# A nanobody on the helical face of a NIPSNAP protein

The surface covered by this nanobody lay mostly along two helical stretches of a bacterial NIPSNAP domain-containing protein. One offered a run of acidic and small polar side chains, while the other, with its surroundings, was more hydrophobic.

Target sequence: MLVEQRTYDIDPGIPLPEFLDNYESLGLPAQKRILEGFLGYFTTEFGTQNQVRHFWAFRDLEDRRRRRAELAADPDWQACIKVVRPMIIRWDNTIMYPTGFSPIRELPVAPTEPLTAFSYGQTP

Starting nanobody: QLQLVESGGGLVQAGGSLRLSCTASGSYVGMGWFRQGPGKEREFVAYINGSTGRAYYADSVKGRFTISRDNAKNTLYLQMNSLKSEDTAVYYCAAYSRRYGGKWVWGKGTRVTVSS

Co-folded model of the target and the binder:
């Protein structure tokens, strides 16, 4: 298993909520369907302003290459890119591996339940 | 039950104009128009951000189509000018709702036919 961090610096002239709304509506459904291993999508409180960081799990680099190629060909994702890509002034990605004490270290990765609920994500 | 209902489709000559309407009650993250031509996949046409009202367009329609929203009437519009034969498609109104874990809600579509 590996984890990809993607970091986008958003044009300061773009309200960050607008970027997030456009990304969520236009792009996230296709990403979840095709990449599957969504771990989280975060904004910064301090440090670089107008920045987002998002994290995706893959089995290995070949799995990542195949899924990212499929995503790039997806019409819904292509529509998202045309809207959000001009809002991004700098981007970076990092491939990382979980440590043995990481709570997220094996596939499949399941969504966590809401903080106000206790669940295994299924009913016995 | 929340539904999106399109209207305004029809037959028009090349170079002509049509205005599509879509009634959609409620609050949405974003709204848009999509289209599916004969034997083609559904494609993005235009999108309007729900909070700022900023509009975005596919390259194929820029300068010819205008998306707008009337919040008082809960109505999304697509003004289509300088229509071309390649604009022939079923046009779908759609809105993204965070309800049920986040998804697009789709209308039934309205047919636009552009004759030469």
């Amino acid at each position: 298993m590996l984890v990809e961090q993607r970091t986008y610096d958003i044009d300061p002239g773009i309200p960050l909520p607008e970027f997030l709304d456009n990304y969520e509506s236009l792009g996230l459904p296709a990403q979840k369907r095709i990449l599957e291993g969504f771990l989280g999508y975060f904004t910064t409180e301090f440090g670089t302003q107008n920045q987002v960081r998002h994290f995706w799990a893959f089995r290995d680099l070949e799995d990542r290459r195949r899924r990212r190629a499929e995503l790039a060909a997806d019409p819904d994702w292509q529509a998202c890119i045309k809207v959000v890509r001009p809002m991004i002034i700098r981007w970076d990605n990092t491939i990382m591996y979980p440590t043995g004490f990481s709570p997220i270290r094996e596939l499949p990765v399941a969504p966590t339940e809401p903080l106000t609920a206790f669940s295994y994500g299924q009913t016995p | 039950q929340l539904q999106l209902v399109e209207s305004g489709g029809g037959l028009v000559q090349a170079g002509g104009s049509l205005r599509l309407s879509c009634t959609a009650s409620g609050s949405y993250v974003g709204m848009g128009w999509f289209r599916q031509g004969p034997g083609k996949e559904r494609e993005f046409v235009a999108y309007i951000n729900g909070s700022t009202g900023r509009a975005y367009y596919a390259d194929s329609v820029k300068g010819r189509f205008t998306i707008s929203r009337d919040n008082a009437k809960n109505t999304l519009y697509l003004q289509m000018n300088s229509l071309k034969s390649e604009d022939t498609a079923v046009y779908y109104c759609a809105a993204y709702s965070r309800r049920y874990g986040g998804k697009w809600v789709w209308g039934k579509g309205t047919r636009v036919t552009v004759s030469s």

All structures and effects described here came from a prediction model, not from measurement, and real binding may differ. Each variant was built from and compared with the best design so far, called the reference. Residues are numbered sequentially along each chain, not by an antibody scheme.

## CDR2 and CDR3 along the acidic helix

The first mutation modeled was N49T, in the binder's CDR2 loop, and it appeared to impair binding severely. Binder Asn49 had hydrogen-bonded to target Asn22. Threonine is shorter and branches near the backbone, so it may have been unable to reproduce that bond, though the variant could not be placed reliably on the target.

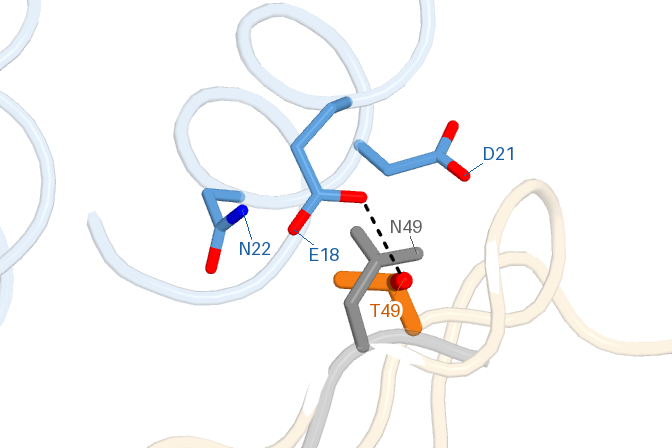
N49T beside target Glu18, Asp21 and Asn22, with the old side chain in gray, the new one in orange and target residues in blue. The close-ups each come from a single predicted structure, whose polar contacts are dashed; a bond that most other predictions lack is treated as absent in the text.

Let's talk about S97K, in CDR3, which was predicted to hurt binding. Neither serine nor lysine made a lasting contact with the target, so the contacts did not explain the decline.

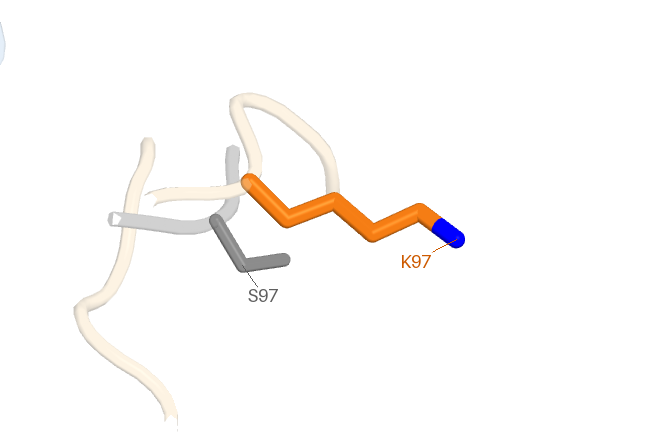
S97K, with no target residue near enough to draw.

Variant Y56V, at the edge of CDR2, behaved as a weaker binder in the model. The tyrosine had hydrogen-bonded to target Glu18 and Asn22 while resting against Val83 and Met87. Valine kept only the contact with Val83, which suggested that a small hydrophobic group could do just part of the job.

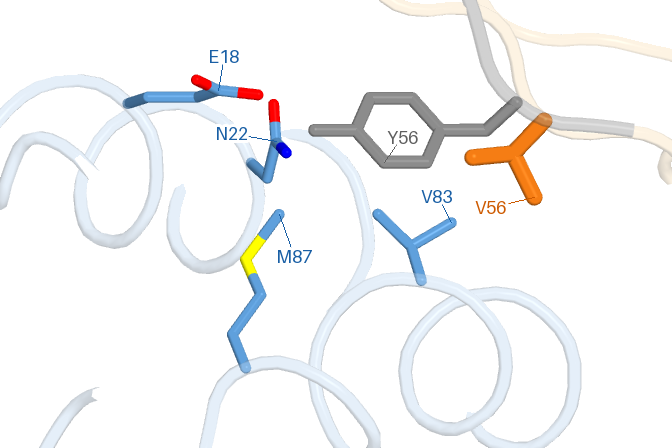
Y56V with target Glu18, Asn22, Val83 and Met87.

Put simply, Y96Q was predicted to make the nanobody stick far less tightly. In CDR3, binder Tyr96 had lain against target Glu24 and Ser25. With glutamine there was no trustworthy bound arrangement, perhaps because a flexible amide could not replace the ring's broad packing surface.

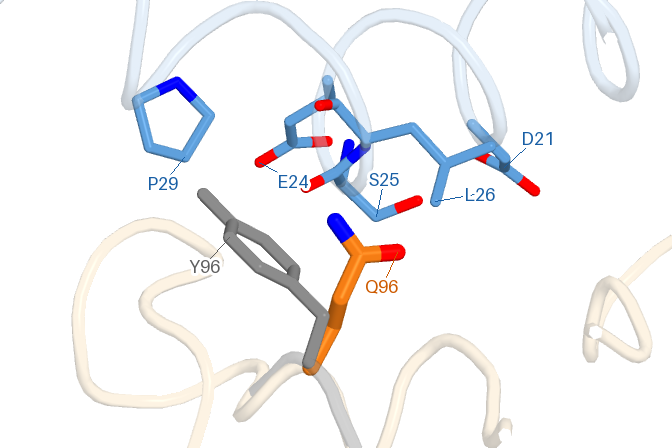
Y96Q, laid onto the reference's pose, with target Asp21, Glu24, Ser25, Leu26 and Pro29.

When R98M went into CDR3, predicted affinity fell sharply. Binder Arg98 had formed salt bridges with target Asp21 and Glu24. Methionine is long but uncharged, and the variant's position on the target became uncertain, probably for want of that electrostatic pairing.

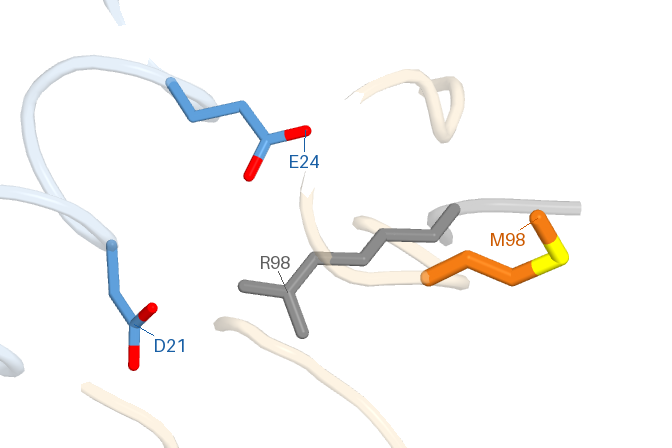
R98M with target Asp21 and Glu24.

## The far end of CDR3, between the helices

The next mutation modeled was W104R, and it appeared to enhance binding. The tryptophan had touched target Ser25 and Leu26 and hydrogen-bonded to the Ser25 backbone. Arginine bonded to the backbones of both, stayed against Leu26, and reached target Asp76 on the other helix to form a salt bridge. Linking the helices in this way plausibly accounted for the gain.

Elsewhere, binder Val29 met target Ser25, binder Phe34 met target Ala79, and binder Tyr96 gained a hydrogen bond to target Glu24. The W104R variant replaced the starting design as the reference.

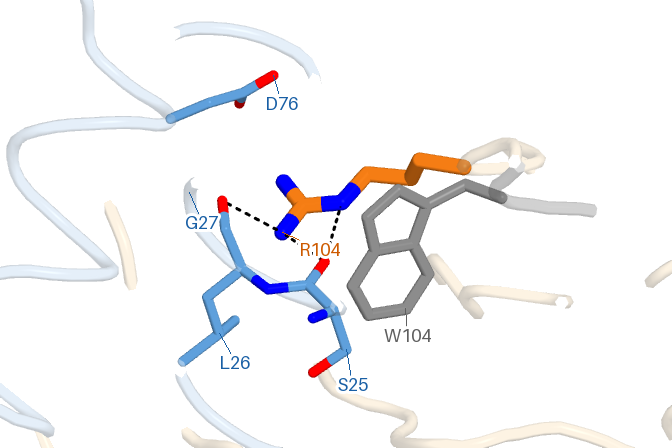
W104R with target Ser25, Leu26, Gly27 and Asp76.

## CDR2 opposite target Asp21 and Asn22

Consider N49S, which badly hurt predicted binding. Serine is polar but has less reach than the asparagine that had bonded to target Asn22, and the model found no dependable pose for this variant. Since serine is unbranched, branching alone seemed unlikely to explain this position's sensitivity.

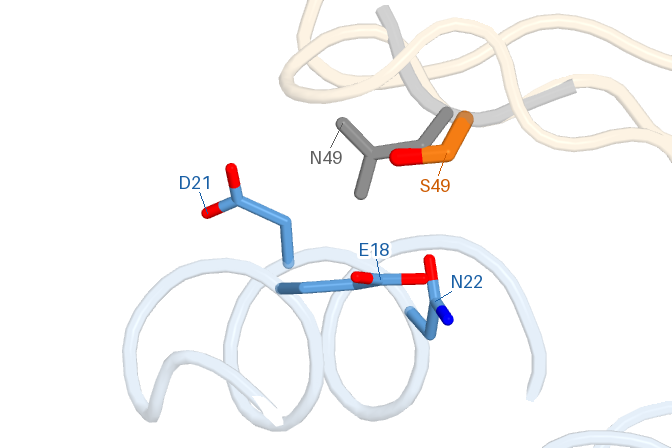
N49S with target Glu18, Asp21 and Asn22.

Variant S51R behaved as an improved binder in the prediction. Serine had only grazed target Asp21, whereas arginine lay against Pro17 and Asp21 and made a salt bridge with the latter. Its length and charge apparently suited an acid that serine could scarcely reach. S51R joined W104R in the reference.

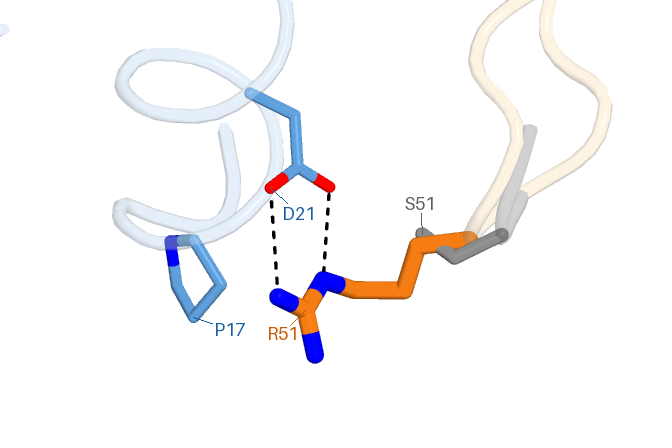
S51R with target Pro17 and Asp21.

In short, N49T on this new reference made the modeled grip much looser. The hydrogen bond to target Asn22 gave way to bonding and packing with Glu18, and the nanobody shifted. Binder Phe44, Tyr47 and Arg51 gained contacts with target Lys82, Val83 and Glu18, respectively.

However, target Ser25 lost its contact with binder Val29 and its hydrogen bond to binder Tyr47, and a salt bridge from binder Arg42 to target Asp76 disappeared. The new contacts seemingly could not make up for the old.

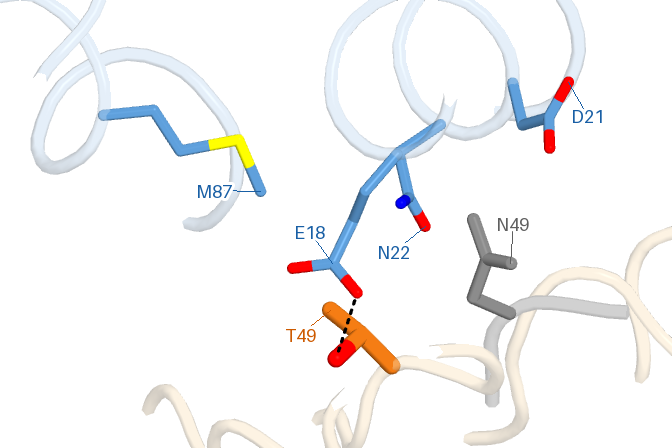
N49T with target Glu18, Asp21, Asn22 and Met87.

## The CDR3 loop and the edge of CDR2

With K103P in CDR3, computed affinity dropped steeply. Neither residue held a contact with the target, but proline restricts the backbone and may have disturbed the loop next to binder Arg104. Binder Val29 and Tyr47 lost the same links to target Ser25, and binder Arg51 stopped packing against target Asp21, although binder Asn49 and Thr52 gained interactions with target Glu18.

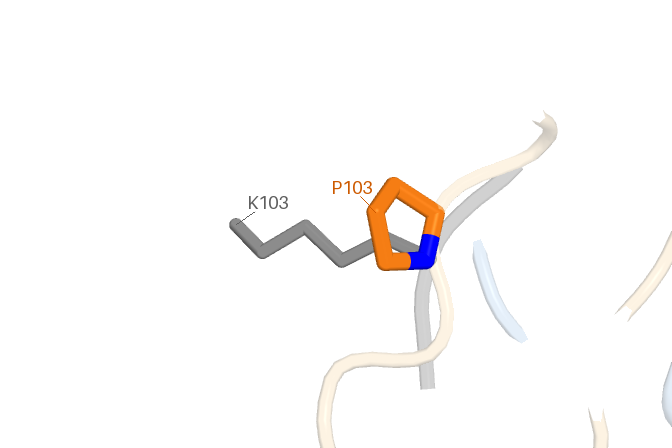
K103P, with no target residue close enough to show.

Modeling Y56R suggested greatly impaired binding. The tyrosine had spanned polar target Glu18 and Asn22 and hydrophobic Val83 and Met87, while arginine left the bound position unresolved. Together with Y56V, this implied that the site favored a ring and hydroxyl combined, and that a nearby acid was not enough to justify a positive charge.

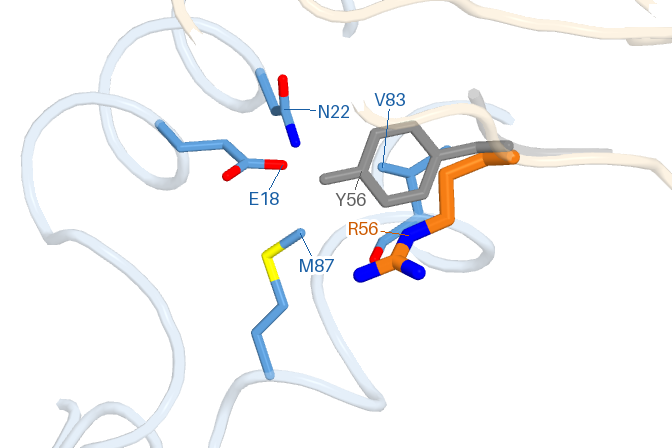
Y56R, laid onto the reference's pose, with target Glu18, Asn22, Val83 and Met87.

Now take Y100S, in CDR3, which helped predicted binding. Neither side chain engaged the target consistently, and binder Arg98 even lost its salt bridge to target Asp21, so the contacts left the gain unexplained. Y100S was carried forward with S51R and W104R.

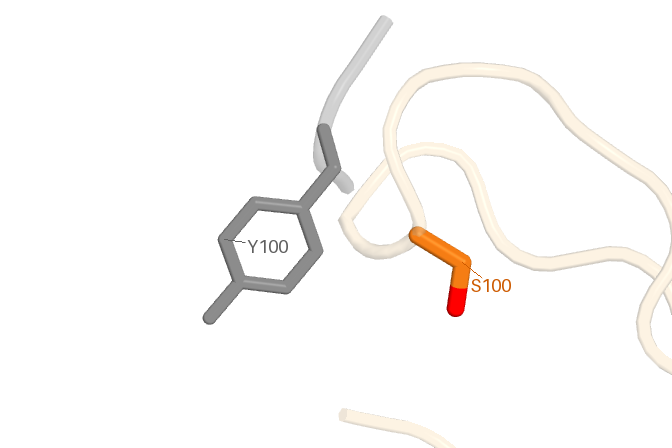
Y100S, with the previous binder laid onto the new pose and no target residue near enough to draw.

## CDR2 around target Glu18

Variant N49T, built on the updated reference, behaved as a severely compromised binder in the model. Asparagine had been bonding to both target Asn22 and the Glu18 backbone, but threonine engaged only Glu18. Binder Phe44, Tyr47 and Arg51 gained the same contacts as in the previous N49T variant, and the same links to target Ser25 broke. Binder Arg54 also stopped packing against target Glu18.

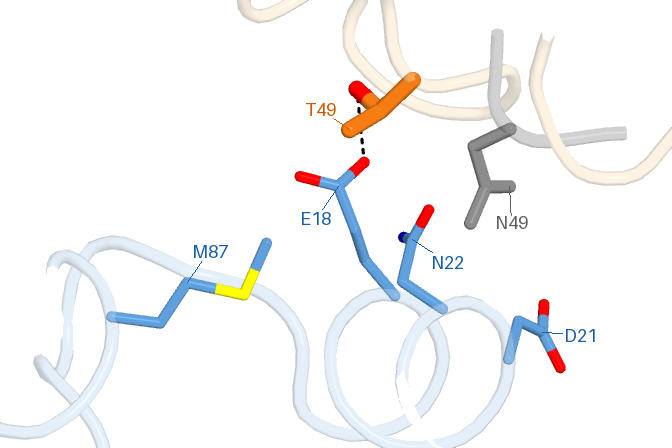
N49T among target Glu18, Asp21, Asn22 and Met87.

Put simply, G50A was predicted to leave the nanobody sticking about as before. Neither residue had a stable contact with the target, and the extra methyl group seemed to be tolerated without benefit. The reference kept its glycine.

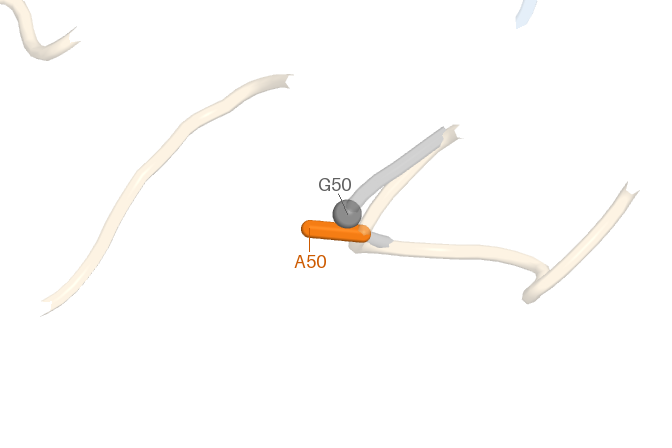
G50A, with no target residue within drawing distance.

When R54L went into the binder, expected affinity fell a long way. Arginine had rested against target Glu18 and formed a salt bridge with it, whereas leucine hardly reached it, making the missing charge pair the likely cause. Binder Thr52 also lost its packing with Glu18, and target Ser25 traded packing against binder Val29 for binder Tyr47.

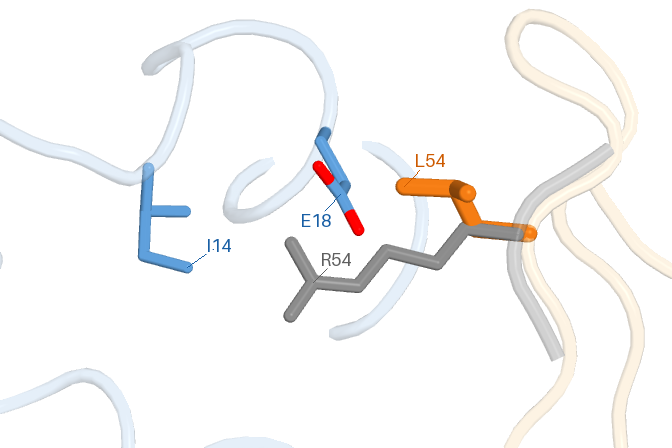
R54L with target Ile14 and Glu18.

The mutation modeled next was N49Y, and it appeared to weaken binding greatly. Tyrosine pressed against target Glu18, Asp21 and Asn22 and hydrogen-bonded to Asp21, giving up asparagine's bonds to Asn22 and the Glu18 backbone.

Binder Phe44 moved from target Val83 to Lys82, binder Tyr47 met target Val83 but lost its bond to Ser25, binder Tyr96 met target Leu26, and binder Arg51 left target Pro17. As with threonine, extra packing seemed a poor substitute for a well-placed amide.

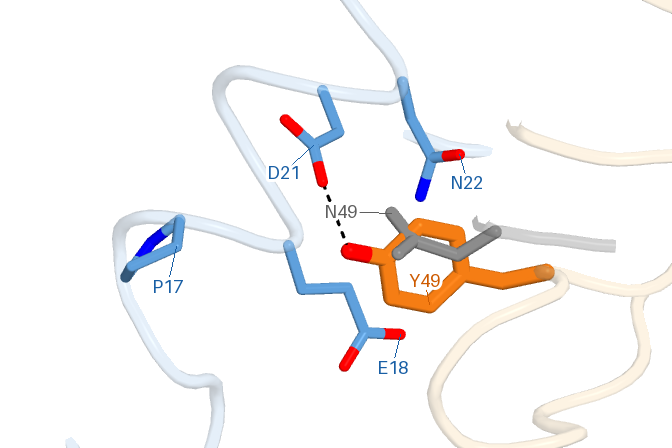
N49Y with target Pro17, Glu18, Asp21 and Asn22.

## The interface as a whole

The best design combined S51R, Y100S and W104R. It was predicted to bind far better than the starting nanobody, and its interface was modeled with confidence.

Final sequence: QLQLVESGGGLVQAGGSLRLSCTASGSYVGMGWFRQGPGKEREFVAYINGRTGRAYYADSVKGRFTISRDNAKNTLYLQMNSLKSEDTAVYYCAAYSRRSGGKRVWGKGTRVTVSS

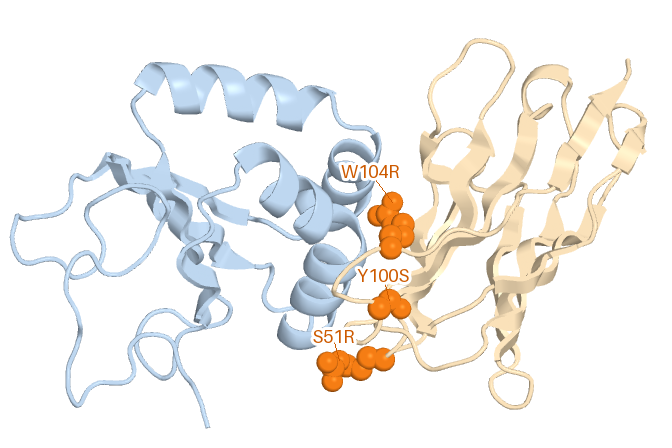
The final complex, with the target in pale blue, the binder in pale orange and the side chains from S51R, Y100S and W104R as orange spheres.

The predictions favored arginines placed to meet particular acids: binder Arg51 with target Asp21, Arg54 with target Glu18, Arg98 with target Glu24, and Arg104 with target Asp76. They also favored an asparagine at binder position 49, bonded to target Asn22, and tyrosines at 56 and 96, which combined broad packing with hydrogen bonds. Binder Tyr47 bonded to target Asn22 and Ser25, and binder Val29, Phe34 and Phe44 added packing, though none of these was mutated. Serine was preferred to tyrosine at binder position 100 for no visible reason.

The same predictions argued against resizing binder Asn49, replacing the rings at 56 or 96, swapping Arg54 or Arg98 for a hydrophobic residue, or putting proline at 103. Lysine at 97 and arginine at 56 were disfavored too. Added positive charge improved modeled binding only where it reached a target acid and left the central hydrogen bonds in place.